This site on the DUF4625 domain-containing protein from Adhaeribacter aerolatus posed a problem of mixed chemistry. Its strands and loops presented threonines and amides, whose polar groups need partners when buried, alongside small hydrophobic patches and an acidic side chain. The binder, a 112-residue nanobody, had to cover the greasy parts without stranding the polar ones. All structures and binding effects here were computed, not measured.

Target sequence: MYLLVACKKDDKVYPIKTYLIESNEQITKMDNNWTDYLTKEIQIVKGNKSVHISLDMSATGVEGTPEIAFRAKVGTQYSNPSLVKWVTYNALEKPHAEFLIENVAAGKYDIGIQWKAITGSITTSQFHQSDSYNRVFIVEYPRN

Starting nanobody: EVQLVESGGGLVQAGGSLRLSCVASGITIEKATMAWYRQPPGNERDWVATIYKDSTRAADSVKGRFTVSRDNAKNTLYLQMNSLEPEDTATYYCWDLGYRIWGQGTLVTVSS

Numbering runs sequentially along each chain rather than by an antibody scheme. The starting design, which served as the first lead, reached the target through all three CDRs and framework residues Y37 and W47. Each substitution below was made in the binder and judged against the current lead.

## Design 1: Y52E

Y52, in CDR2, rested against T28 on a target strand. All told, the Y52E variant was predicted to bind far more weakly. It had no reliable pose, so its contacts were unknown; presumably a carboxylate could not replace the ring's broad packing surface.

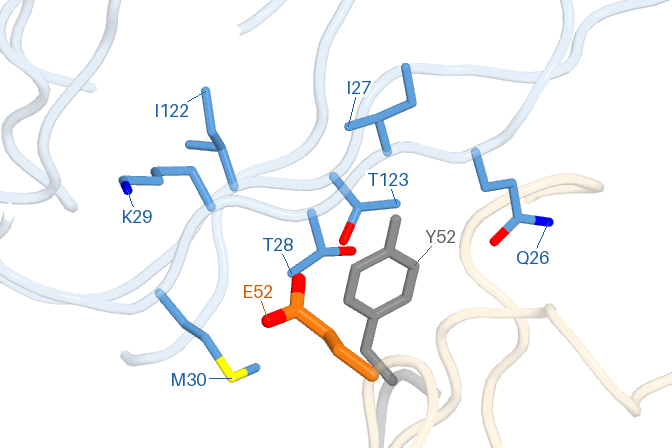
Y52E laid onto the earlier pose near target I27 and T28, with the old side chain gray, the new one orange and target residues blue. The close-ups each come from a single predicted structure, whose polar contacts are dashed; the text counts only contacts that most of the models share.

## Design 2: R57Y

R57, also in CDR2, formed a salt bridge with target E63, lay against M30 and hydrogen-bonded to its backbone. Within the binder, R57Y sharply decreased the predicted affinity. No trustworthy pose emerged, but tyrosine offers E63 no positive charge, which probably mattered.

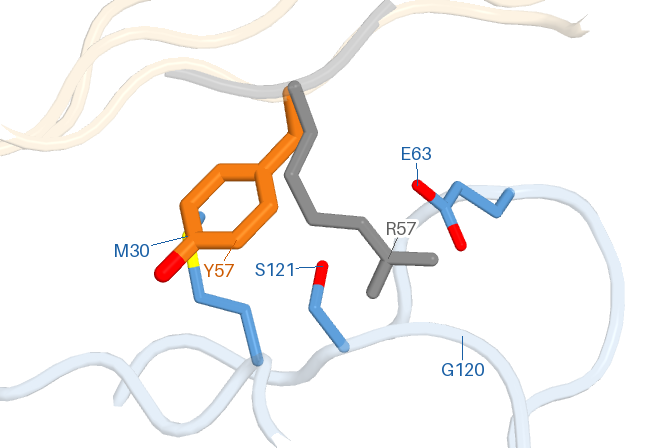
R57Y laid onto the earlier pose beside target M30 and E63.

## Design 3: G98W

G98, in CDR3, made a backbone-to-backbone hydrogen bond with target Q126. After G98W, the binder was expected to bind about as before. The tryptophan kept that bond and spread over target N24, Q26 and T124 through Q126. Binder D96 lost its hydrogen bond to target Q26 while binder T33 gained one, so gains and losses may have cancelled.

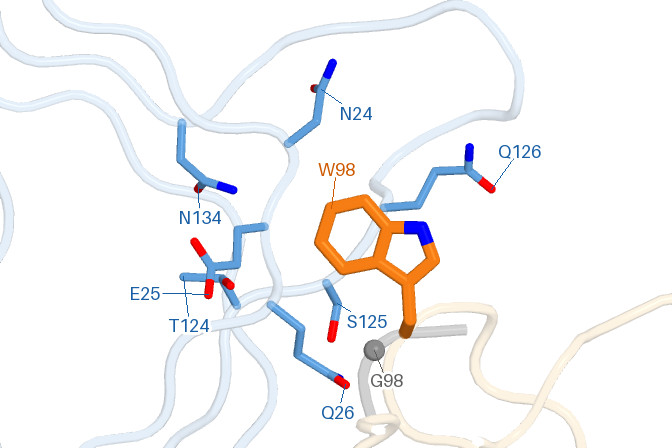
G98W among target N24, Q26, T124, S125 and Q126.

## Design 4: Y52L

Here leucine replaced the CDR2 tyrosine that lay on target T28. All told, the Y52L variant bound much more weakly in the prediction. Its placement was uncertain. Hydrophobicity alone was apparently insufficient, perhaps because leucine lacks the ring's reach and flat face.

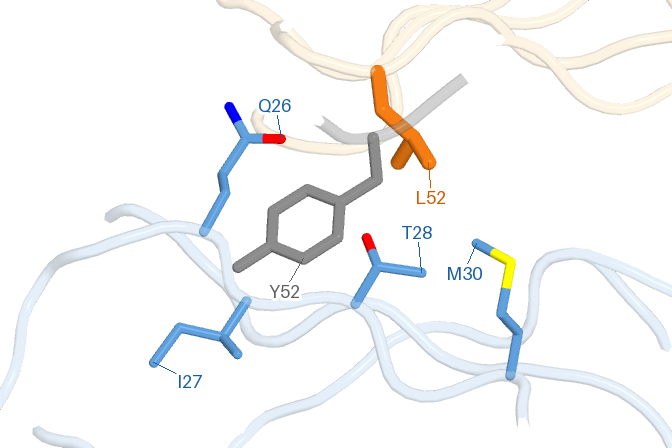
Y52L near target I27, T28 and M30.

## Design 5: R57V

Valine took the place of the arginine spanning target M30 and E63. The R57V change lowered the binder's computed affinity. The complex could not be modelled with confidence, though a short, neutral side chain could hardly have reproduced the salt bridge.

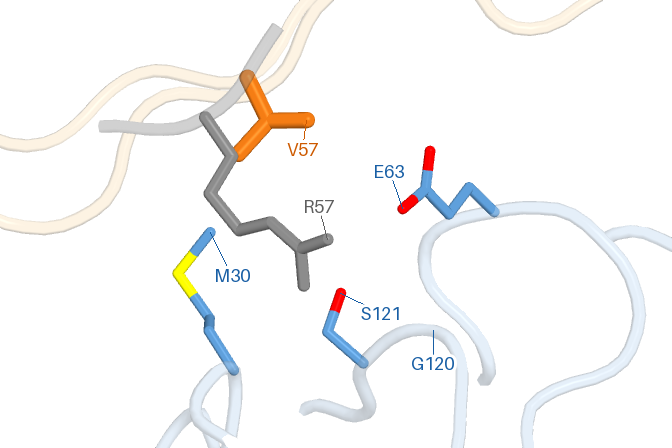
R57V near target M30 and E63.

## Design 6: Y99L

Y99, in CDR3, leaned on target Q126 and H128. After Y99L, the binder was predicted to bind tighter, and this design became the current lead. Leucine kept the Q126 contact and let go of H128. The contacts did not explain the gain, although a smaller nonpolar group may have fitted more easily.

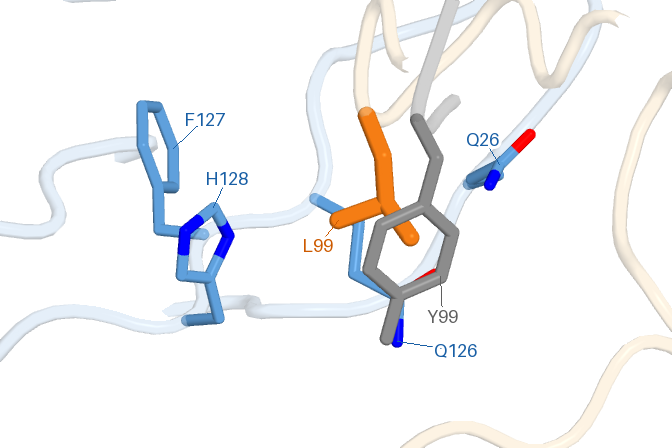
Y99L beside target Q126 and H128.

## Design 7: R57K

In the current lead, R57 lay against target E63 and formed a salt bridge with it. All told, the R57K variant was modelled to bind more strongly, and it was carried forward with Y99L. Lysine preserved the salt bridge and packed against target M30. Elsewhere, binder L99 reached target H128, while binder W95 and L97 lost hydrogen bonds to N90 and T60, respectively. The slimmer cation plausibly suited the space better.

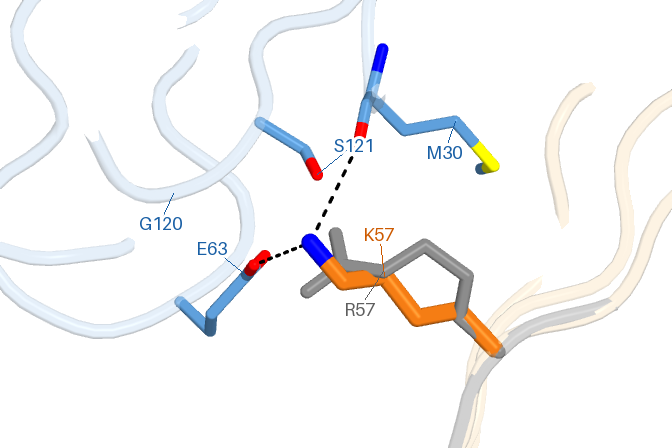
R57K near target M30 and E63, with the old binder laid onto the new pose.

## Design 8: K57L

K57 now supplied both the M30 packing and the E63 salt bridge. Within the binder, K57L decreased the expected affinity. Leucine only grazed target E63 and no longer covered M30, and binder L99 slipped off target H128. As with tyrosine and valine, the missing charge was the likeliest cause.

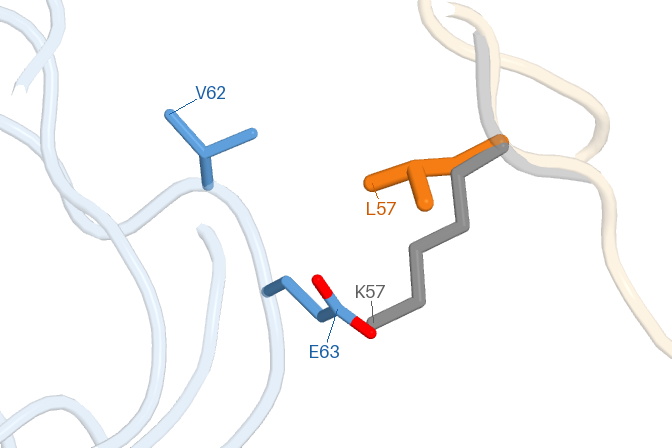
K57L near target V62 and E63, with the old binder laid onto the new pose.

## Design 9: G98K

In the current lead, the G98 backbone hydrogen-bonded to both Q26 and Q126 of the target. After G98K, the prediction was for looser binding. Lysine touched and hydrogen-bonded to Q126, but the original backbone bonds disappeared, as did the bond from binder D96 to Q26 and binder L99's packing on Q126. New contacts elsewhere apparently could not compensate for a disturbed CDR3.

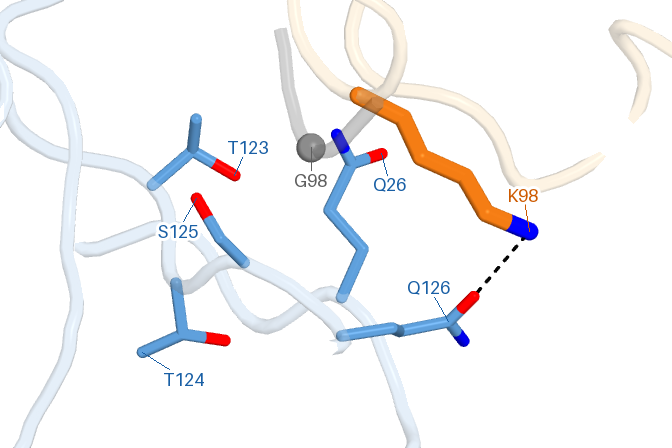
G98K near target Q26, S125 and Q126.

## Design 10: Y52R

Y52 covered both I27 and T28 of the target in this lead. All told, the Y52R variant was computed to bind far more weakly. No dependable pose was found. Arginine has length and a planar tip, but a flexible cation was probably a poor substitute for an aromatic ring on this uncharged patch.

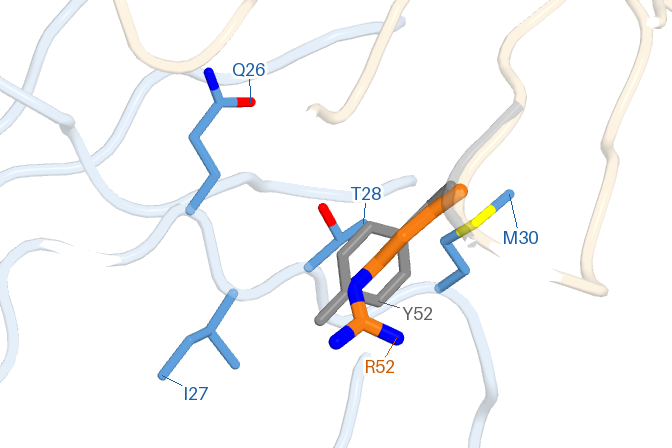
Y52R near target I27, T28 and M30.

## Design 11: L97K

L97, in CDR3, nestled against V62 and T123 on the target's strands. The L97K change greatly reduced the predicted affinity and left the pose unresolved. The likely cost was forcing an ammonium group against valine and threonine, neither of which could neutralize it.

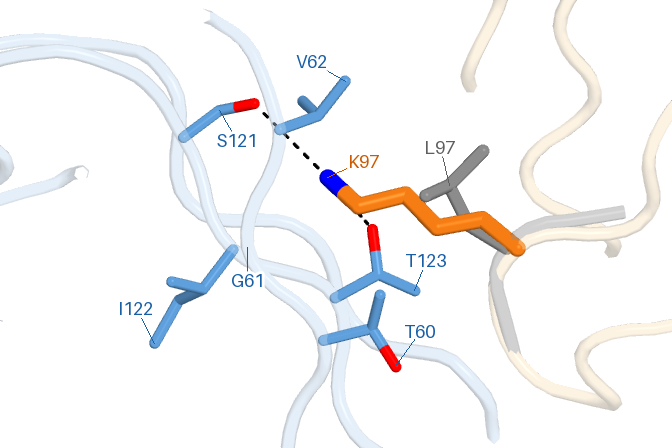
L97K near target T60, V62 and T123.

## Design 12: L97I

The same leucine, in contact with target V62 and T123, was exchanged for its isomer. After L97I, the binder was expected to bind tighter, making this the current lead. Isoleucine retained both contacts and added target T60, although binder L99 lost touch with H128. Branching nearer the backbone seemed to fill the hydrophobic patch more completely.

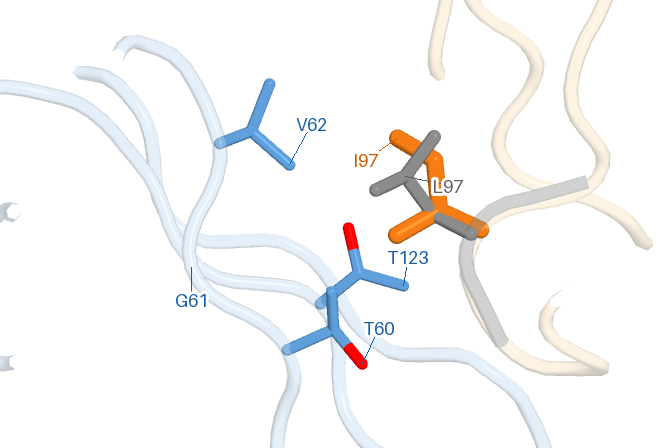
L97I against target T60, V62 and T123.

## Design 13: K57R

With I97 present, K57 packed against target M30 and E63, paired with E63's charge and hydrogen-bonded to the backbones of M30 and G120. All told, the K57R variant was predicted to bind more weakly. Arginine kept the salt bridge and the M30 interactions but lacked the G120 bond and the E63 packing. This agreed with design 7, suggesting that the shape of the cation mattered as well as its charge.

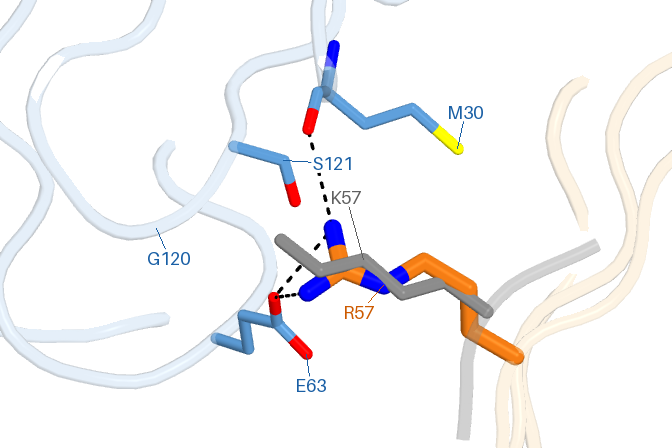
K57R among target M30, E63 and G120.

## Design 14: Y52F

Y52 still lay across target I27 and T28, and this substitution removed only its hydroxyl. Within the binder, Y52F decreased the modelled affinity. Phenylalanine touched the same residues, so the contacts left the loss unexplained. The penalty was smaller than with glutamate, leucine or arginine, suggesting that the ring did much of the work and the hydroxyl added something.

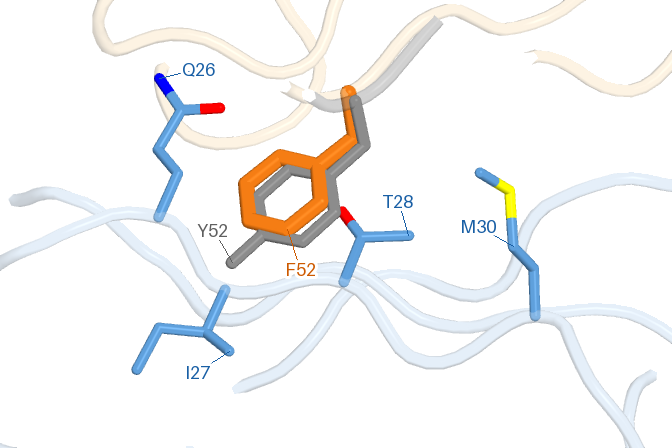
Y52F against target I27 and T28.

## Design 15: L99E

L99 rested on target Q126. After L99E, the binder was expected to bind more loosely. Glutamate left Q126 to touch and hydrogen-bond with target H128. That bond may not have repaid the lost packing and the cost of partly desolvating a carboxylate.

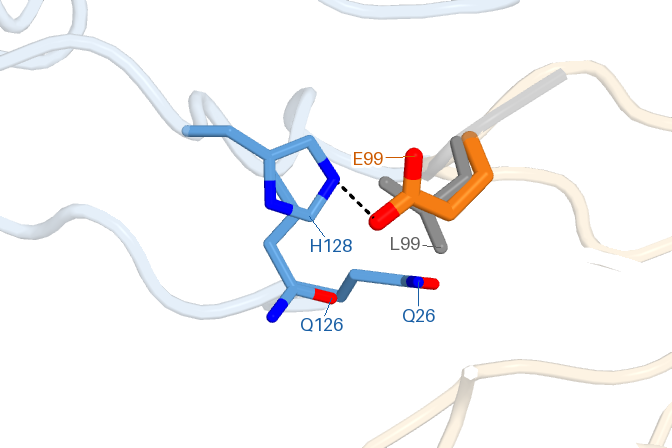
L99E near target Q126 and H128.

## Design 16: T50W

T50, in CDR2, only brushed target M30 and V62. All told, the T50W variant bound more weakly in the calculation. Tryptophan packed against both and hydrogen-bonded to target E63, but binder K57 lost its bond to the M30 backbone and binder T33 its packing on T28. Filling the gap apparently displaced more useful neighbours.

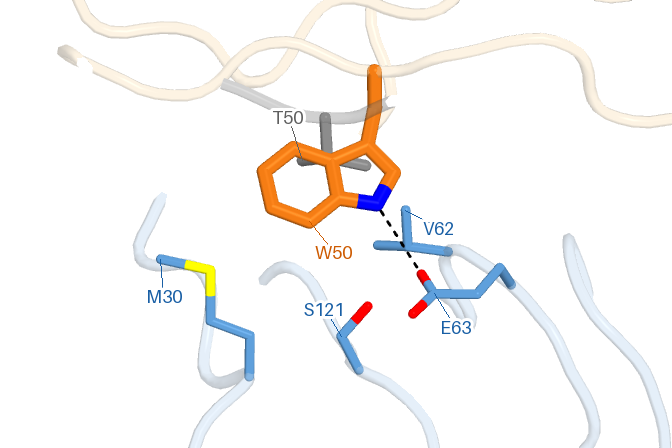
T50W among target M30, V62 and E63.

## Design 17: G98I

G98 still held target Q26 and Q126 through its backbone. The G98I change cut the predicted affinity severely. Isoleucine packed against target Q26, T123 and S125, yet both backbone bonds vanished, along with binder D96's bond to Q26, W95's contact with T60 and L99's with Q126. A β-branched residue probably distorted the loop. Of the replacements here, only tryptophan had kept the backbone pairing with Q126, and only it had escaped a penalty.

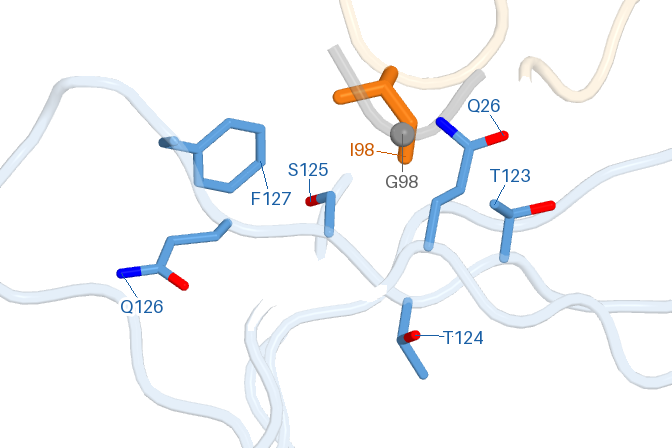
G98I among target Q26, T123, S125 and Q126.

## What the target wanted

The best design overall was design 12, carrying R57K/L97I/Y99L. It was predicted to bind far more strongly than the starting nanobody, with a confidently modelled interface.

Final nanobody: EVQLVESGGGLVQAGGSLRLSCVASGITIEKATMAWYRQPPGNERDWVATIYKDSTKAADSVKGRFTVSRDNAKNTLYLQMNSLEPEDTATYYCWDIGLRIWGQGTLVTVSS

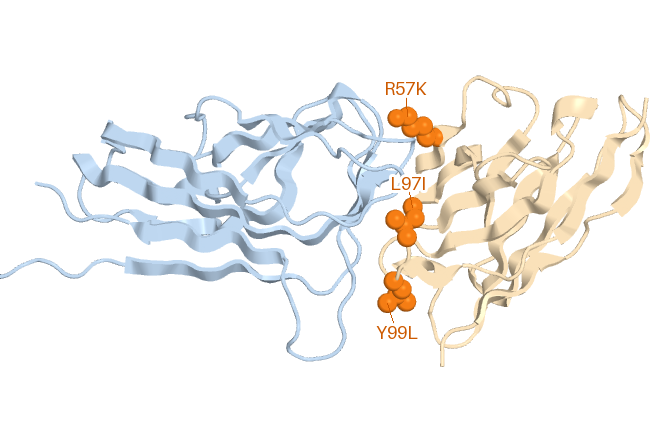
The whole final complex, with the target pale blue, the binder pale orange and the side chains that differ from the start as orange spheres.

In CDR2, the predictions favored tyrosine at position 52 to cover target I27 and T28, and a cation at 57, preferably lysine, to pair with E63 and reach the M30 and G120 backbones. In CDR3, they favored isoleucine at 97 against target T60, V62 and T123, a backbone at 98 able to pair with Q126, and leucine at 99 resting on that same glutamine. Glycine sufficed at 98, and tryptophan was tolerated without benefit.

The rest of the modelled interface was never varied, so its preferences remained untested. Binder T33 and D96 hydrogen-bonded to target Q26, Y37 and W95 met N90, W47 covered V62 and E63, and R100 engaged T60, N90 and L92.

The predictions argued against losing the ring at 52 or the charge at 57, and against lysine at 97, lysine or isoleucine at 98, glutamate at 99 and tryptophan at 50. They favored modest changes of shape that preserved the existing polar network over bulky additions that gained contacts at its expense.